The target is purine nucleoside phosphorylase from Gammaproteobacteria.

Target sequence: MIGIIGGSSLKSLKQMVIQKKEVVRTPFGIPSSPIILGTLFGAPIAFLARHGVQHTIPPHLINYRANIWALHHVGCQEIYAFSAMCSINDNISVKDIVIPDQLIDYTWDRKSTFFNSQIETVQYTEFLEPYSSQARQKLIHAASEQSQPYHDNATYAITQGPRYETRAEIERYQRDGCHVIGMTGMPEASLAQEIQADYAVCGLVTNVNTGNQQISHREIIANLNQTDQVFDGLLSALLTQPA

Starting minibinder: MTDAELDALTADEVRALFRGLAREFPDDQEVQTANEVLQHGDLDDAEVLRYFSVQRVHVADSIAEYYARQ

Structure prediction before any mutation:
Amino acid sequence: MIGIIGGSSLKSLKQMVIQKKEVVRTPFGIPSSPIILGTLFGAPIAFLARHGVQHTIPPHLINYRANIWALHHVGCQEIYAFSAMCSINDNISVKDIVIPDQLIDYTWDRKSTFFNSQIETVQYTEFLEPYSSQARQKLIHAASEQSQPYHDNATYAITQGPRYETRAEIERYQRDGCHVIGMTGMPEASLAQEIQADYAVCGLVTNVNTGNQQISHREIIANLNQTDQVFDGLLSALLTQPA
Amino acid sequence: MTDAELDALTADEVRALFRGLAREFPDDQEVQTANEVLQHGDLDDAEVLRYFSVQRVHVADSIAEYYARQ
């Protein structure tokens, strides 16, 4: 079954035929929302809104462990995450689709592993490639069928939030080799790797920030509200591919 | 309150409990997440009771403290 994690750029799946709202008890606490089980474009899927049912959970307070555990519990082996992103690269514009192949984690104090002192054996997860090649290729194919430009590789900077970045932070991320910024990419990717799920992220660029201009939060929200139709085509292409 | 007393709550009583918990414990993110689901998750009464039965373990300390303040 395919899991879909919605963010600011995909808050719900309005075309989904809902069969069940699955309430999962996890060892790691309460997931952001019930898991919505059903079909989308004829494919069985599990949907989870990472920011919660009213989109109230800020990025640093999301229970990523409960979310990934719950998707695993309902049988998700492929997980596609959707995020709004800020471009810090001159070649990546608003409304571009970005499918990162690498990440740098700038977050702190997020509970980032399923392993604790009560588990018999800690697994030291390989993470040189933080995204599934198979999952990325399915996203890339789906993106190639859309009218927006897409970028089939990028380094994704994950920042703590909820405040936006300083100019000096943006310059640092650029020097570190990052192309796009978001606040919800970690520890989601590493937790997905711990459960051995095929995980990839699809970003939609809602703003550009080179450190020399300010875009208001209102303008970001306006760009987000224009994105729902973009993901309808992408999700249709993603979910109608041969297994 | 005992587990038996909690098991006897109606769906409307569960909704009211979590409105109270959310007011009293603004920094408890599990309380806030659960309250948002119970108030705004489009759950019918049976779904509310199932959600409560599954998730109340994670907010048990807040429930106990809330009733102790009565």

All structures and binding outcomes here come from computation, not measurement.

In the first trial, is the binder variant E36->F/V37->I/G41->D predicted to bind more poorly than the starting design?

Result: Yes, far more poorly, so the start remains the reference, the best design so far. Binder E36 originally rests against target V53, Q54 and T56, V37 meets target P34, and G41 grazes target K21 and V53. The variant cannot be placed reliably on the target, so no single substitution can be blamed.

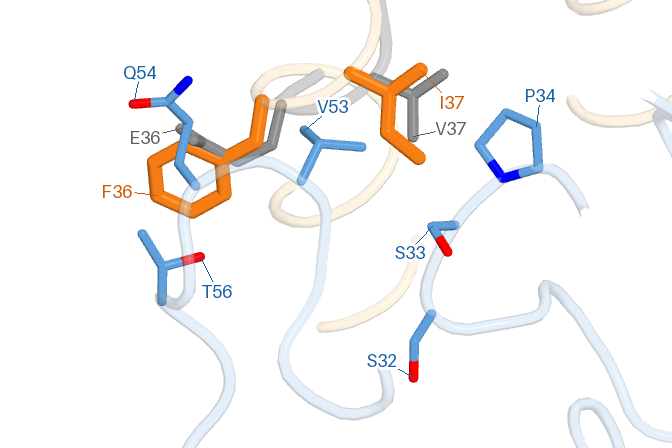
E36->F and V37->I laid onto the earlier pose near target P34, V53 and Q54, with old side chains gray, new ones orange and target residues blue. Dashes in these pictures mark polar contacts in a single prediction; the description keeps to bonds found in a majority of the models.

In what direction, if any, would G41->M/S62->R move predicted binding?

Result: Sharply downward, and the reference stands. Binder G41 lies in a loop at the edge of the interface, while S62, in helix 4, has no lasting contact. With no dependable model of the new complex, the cause stays open.

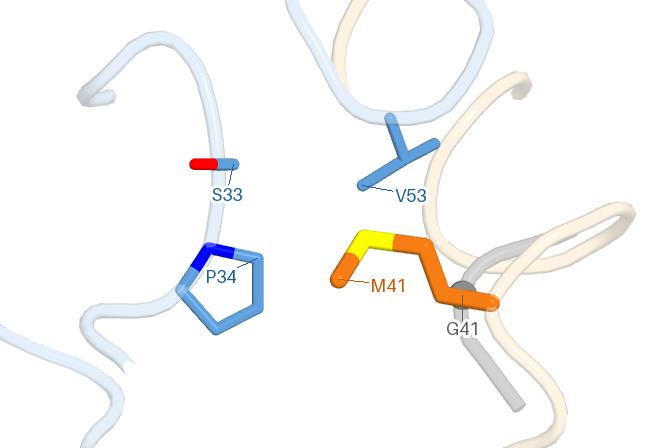
G41->M laid onto the earlier pose beside target S33, P34 and V53.

Is V54->A bad news for binding?

Result: No, good news: predicted binding rises, and this variant becomes the reference. Valine in binder helix 4 leans on target V23 and R25, which alanine only brushes, while the backbone of binder G41 gains a hydrogen bond to target K21. A smaller side chain that favors helices may let the binder settle more comfortably.

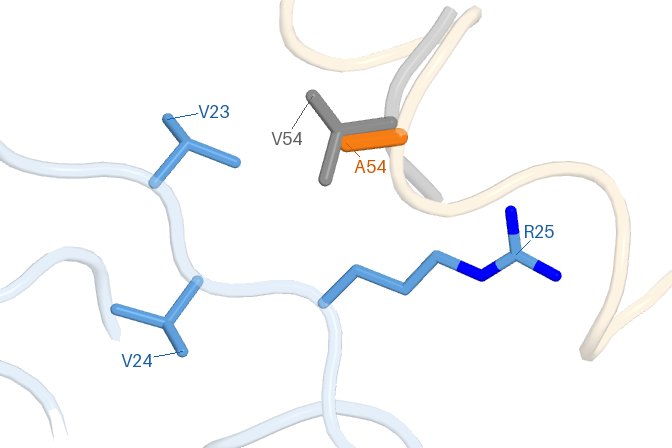
V54->A beside target V23, V24 and R25.

Does A34->D weaken or strengthen binding?

Result: It greatly weakens predicted binding, so alanine stays. Binder A34, in helix 3, lightly touches target I30, and the variant has no trustworthy placement. A charge so near a hydrophobic side chain is plausibly costly, and aspartate also suits helices poorly.

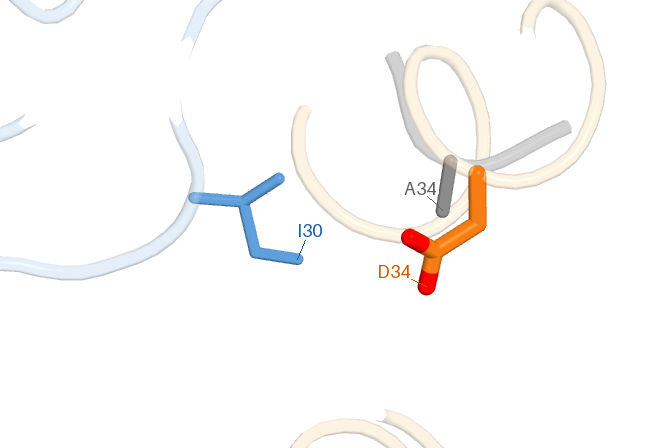
A34->D beside target I30.

Is the A54->E/H58->V variant a poorer binder than the reference?

Result: Yes, it is predicted to be far poorer, and is dropped. Binder H58 hydrogen-bonds to the backbone of target T26 and lies against target G29 and I30. Valine cannot make that bond, and glutamate adds bulk where trimming helped. Either could matter, but the new contacts are uncertain.

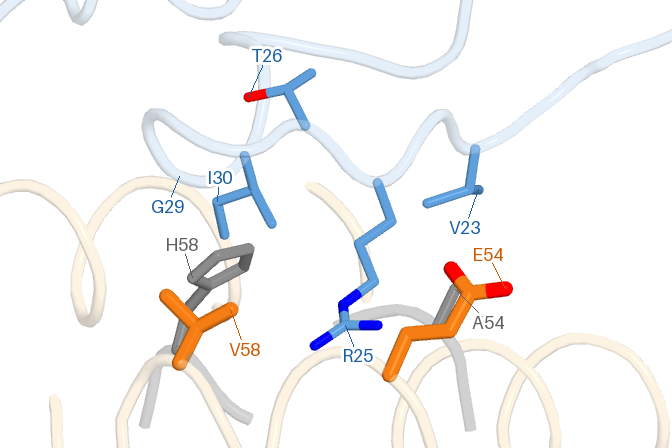
H58->V and A54->E near target V23, R25, T26 and I30.

Which way, if at all, would V37->T/G41->M move binding?

Result: Upward in the prediction, and both substitutions join the reference. Binder T37 keeps valine's contact with target P34. M41 retains the backbone hydrogen bond to target K21 and spreads its side chain across target K21, P34, I36 and V53, while binder Y51 also reaches target P34.

Filling this largely hydrophobic patch is a likely benefit, though the trial does not isolate it. The same methionine fared badly alongside S62->R in the starting design, so its context evidently matters.

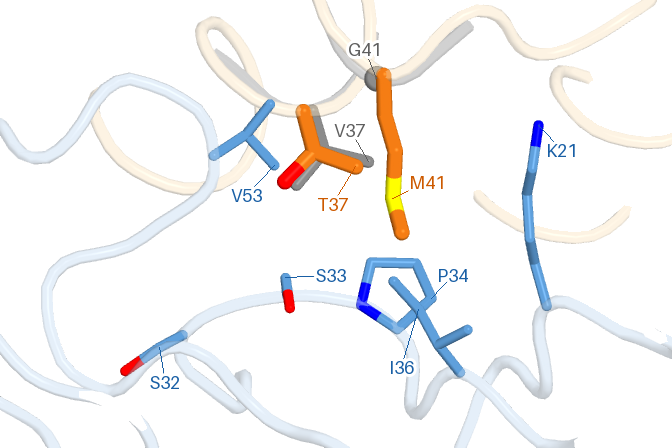
G41->M and V37->T among target K21, P34, I36 and V53.

Does L43->R/Y51->F/V59->A spell trouble for binding?

Result: Yes, predicted binding suffers badly, and the reference holds. Binder Y51 sits against target V23 and P34, whereas L43 just grazes target K21 and V59 target I30. The variant finds no convincing position, leaving the effects of the added charge, missing hydroxyl and shortened side chain entangled.

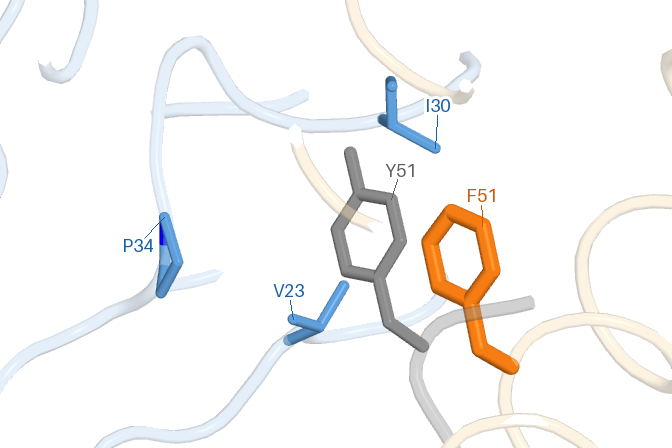
Y51->F near target V23, I30 and P34.

Does L43->R alone weaken or strengthen binding?

Result: It weakens predicted binding severely, so leucine stays. This binder loop position loses its faint touch on target K21, and nearby binder M41 loses its packing against target K21, P34 and I36. Arginine may be repelled by the lysine or may reshape the loop. A residue with little contact of its own can thus influence a neighbor's.

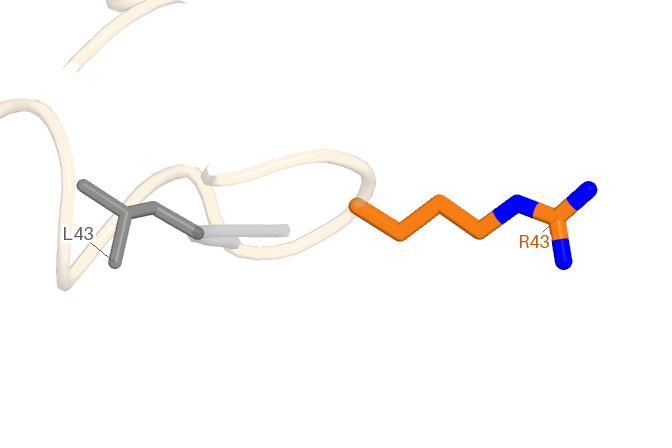
L43->R, with the old binder laid onto the new pose and no target residue close enough to draw.

Would Q29->E/A54->D make a poorer binder than the reference?

Result: Yes, a much poorer one by prediction, and neither substitution is kept. Binder Q29 rests on target L61, and A54 skims target V23 and R25. Both substitutions bring negative charge near hydrophobic side chains, a possible penalty, but the modelled complex is too uncertain to confirm it.

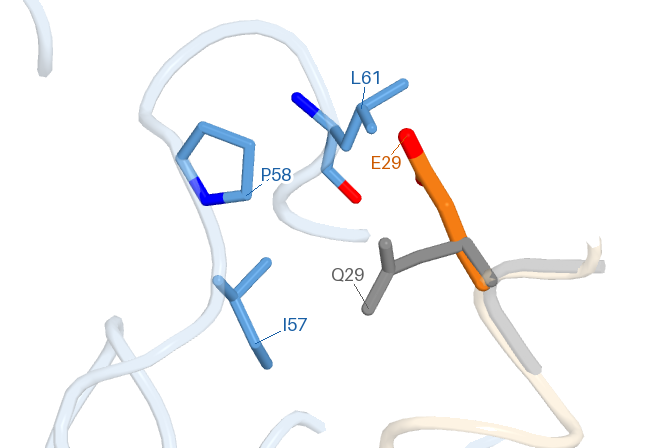
Q29->E laid onto the earlier pose near target I57, P58 and L61.

In what direction, if any, would E47->W/Y51->F/Q55->Y shift predicted binding?

Result: Steeply downward, leaving the reference unchanged. Along binder helix 4, E47 brushes target K21, Y51 meets target V23 and P34, and Q55 nestles against target V23 and I30 while hydrogen-bonding to the backbone of target V24. Larger rings might disrupt that fit, although no reliable arrangement emerges to show how.

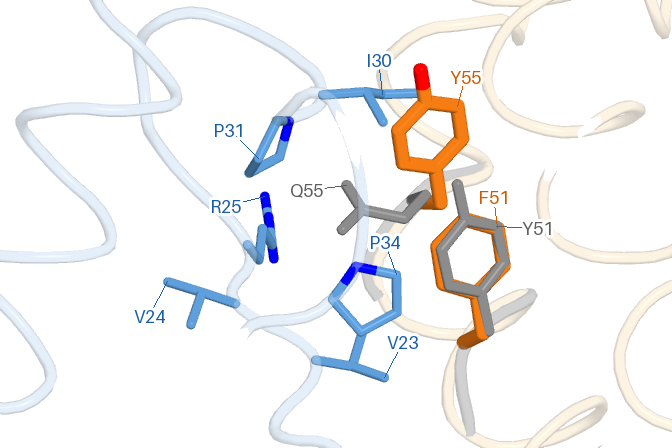
Q55->Y and Y51->F laid onto the earlier pose near target V23, V24, I30 and P34.

Is E36->D/H40->G/H58->F bad news for binding?

Result: No, predicted binding rises, and all three substitutions enter the reference. Beforehand, binder E36 and H40 both lean on target Q54. The shorter D36 tucks against target G52, V53 and Q54, hydrogen-bonding to the backbone of target V53, Q54 and T56 and to the T56 side chain. Its own backbone also bonds to target Q54. Binder G40 keeps only a light touch, perhaps making room.

Binder F58 gives up histidine's bond to target T26 but covers target R25 as well as G29 and I30, and binder E47 gains a salt bridge with target K21. The aspartate network is an attractive explanation, but the credit belongs to the combination.

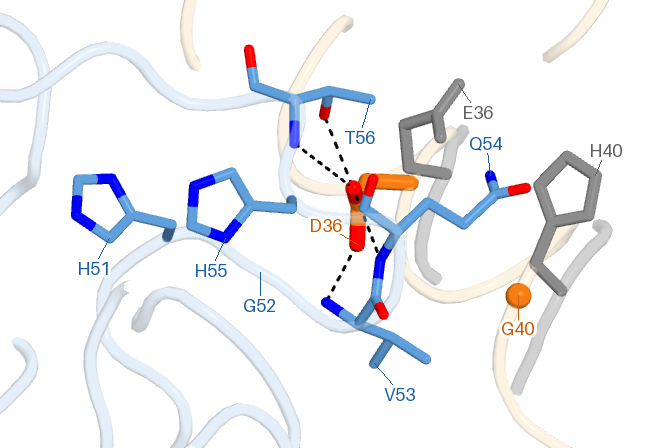
E36->D and H40->G beside the target loop from H51 to T56.

Does E30->Q/M41->Y weaken or strengthen binding?

Result: It weakens predicted binding and is set aside. Binder Q30 preserves glutamate's packing against target I30 and the hydrogen bond to its backbone. Y41 still meets target P34, I36 and V53 but no longer K21, and binder Y51 loses target P34. This suggests that a rigid ring fits the patch less well than flexible methionine, though the lost charge at binder position 30 could contribute.

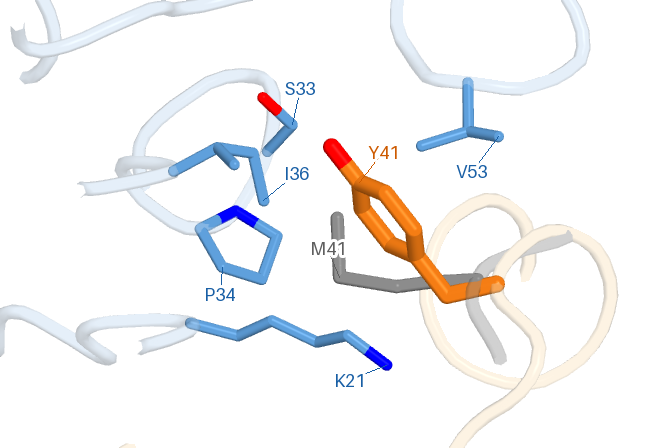
M41->Y among target K21, P34, I36 and V53.

Is the L43->M variant a poorer binder than the reference?

Result: No, it is predicted to be about equivalent, and the reference keeps leucine. Both side chains only skim target K21. Given arginine's effect, this loop position seems to prefer an uncharged, hydrophobic residue.

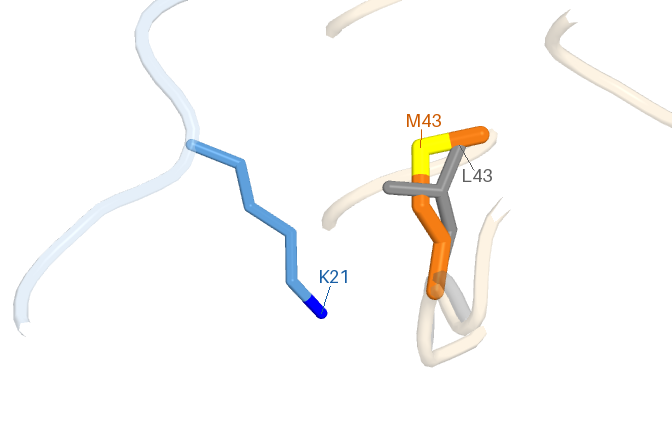
L43->M beside target K21.

Which way, if at all, would Q55->W/V57->Y/F58->M move predicted binding?

Result: Far downward, so the reference stays. Binder W55 spreads over target V24, R25, T26, G29, I30 and P31, but loses glutamine's contact with target V23 and its bond to the V24 backbone. Y57 turns a faint touch on target R25 into packing and a hydrogen bond, while M58 lets go of that arginine. Binder D36 now rests against target T56 without bonding to its backbone. The lost backbone bonds may outweigh the broader contact.

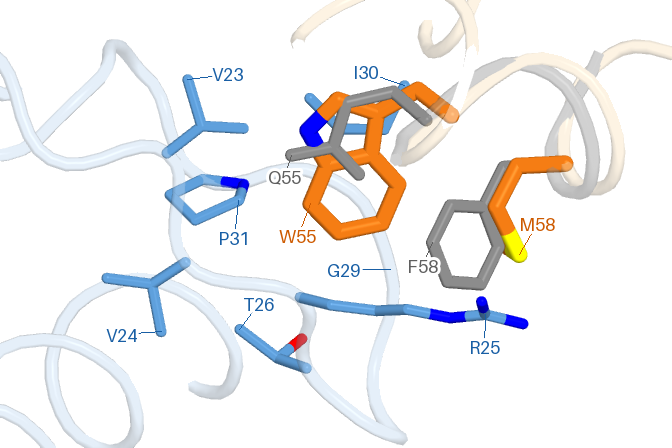
Q55->W and F58->M near target V23, V24, R25 and I30.

Does N35->Q/D36->P/A54->G spell trouble for binding?

Result: Yes, predicted binding suffers greatly, and nothing is carried forward. Binder N35 only grazes target Q54, as A54 does target V23 and R25, but D36 is closely bonded to the target loop. Proline cannot supply aspartate's side-chain bonds, and both proline and glycine tend to destabilize helices. These remain inferences, since the variant has no credible placement.

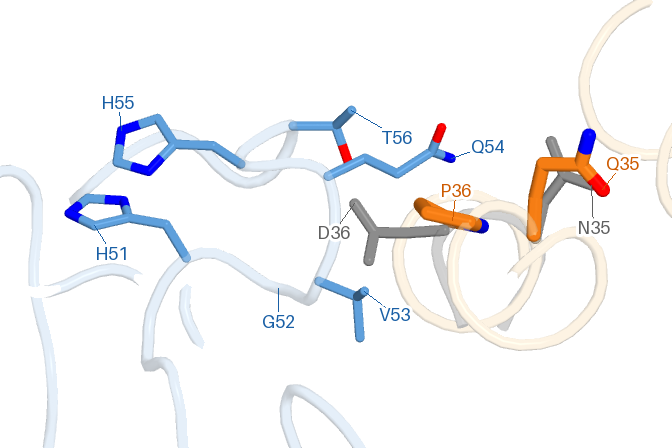
D36->P and N35->Q laid onto the earlier pose beside target H51 through T56.

Does E30->D weaken or strengthen binding?

Result: Neither; predicted binding is about steady, and the reference retains glutamate. The shorter binder side chain still lies against target I30 but loses the hydrogen bond to its backbone. That particular bond appears dispensable.

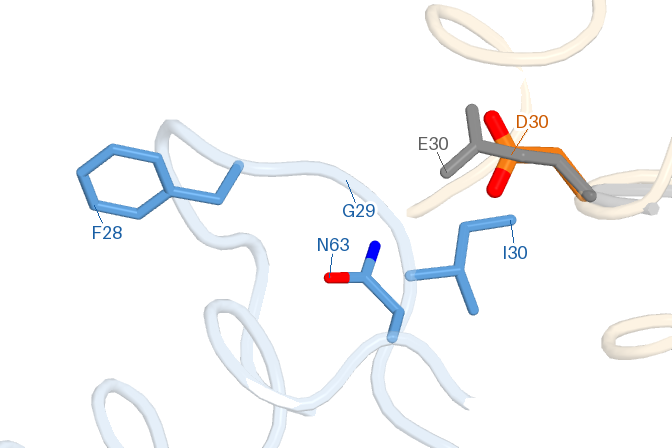
E30->D near target F28, G29, I30 and N63.

Is the N35->S variant a poorer binder than the reference?

Result: No, it is computed to be roughly equivalent, and the reference is unchanged. Serine loses asparagine's slight contact with target Q54. Binder D36 trades packing against target V53 for T56 and loses its bond to the T56 backbone, so losing that bond alone need not be costly.

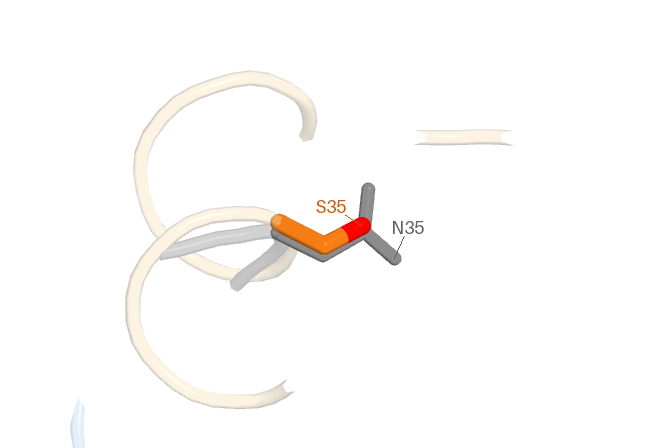
N35->S, with no target residue close enough to draw.

The best design overall carries E36->D/V37->T/H40->G/G41->M/V54->A/H58->F. It is predicted to bind far better than the start, with a confidently modelled interface.

Final sequence: MTDAELDALTADEVRALFRGLAREFPDDQEVQTANDTLQGMDLDDAEVLRYFSAQRVFVADSIAEYYARQ

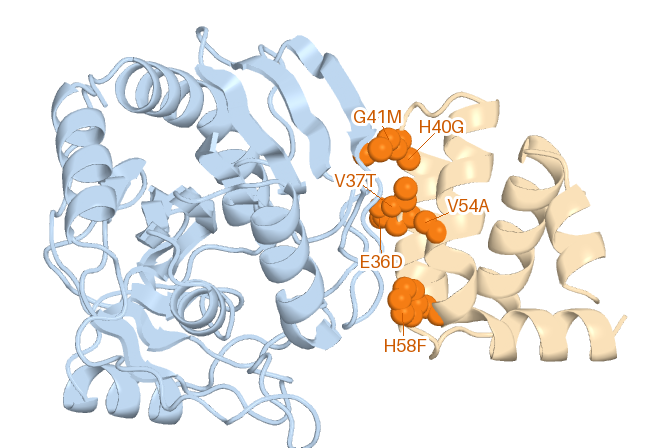
The whole final complex, with the target pale blue, the binder pale orange and side chains that differ from the start as orange spheres.

What, then, does this target want from a binder? The predictions favor polar groups that bond to its exposed backbone, flanked by hydrophobic packing. In binder helix 3, that means a short aspartate at 36 facing target G52 through T56, accompanied by glycine at 40. Binder Q29, T33 and T37 rest on target L61, I57 and P34 respectively, and either acidic residue serves at binder position 30. In the binder loop, flexible methionine at 41 covers target K21, P34, I36 and V53, with leucine or methionine at binder position 43.

In binder helix 4, the favored design pairs E47 with target K21, sets Y51 against target V23 and P34, and bonds Q55 to the backbone of target V24. It has a small alanine at 54 and lays F58 over target R25, G29 and I30.

The predictions argue most directly against aspartate at binder position 34 and arginine at 43. More tentatively, because these come only in combinations, they disfavor proline or phenylalanine at 36, aspartate or tyrosine at 41, phenylalanine at 51, acids or glycine at 54, and large aromatic rings at 55.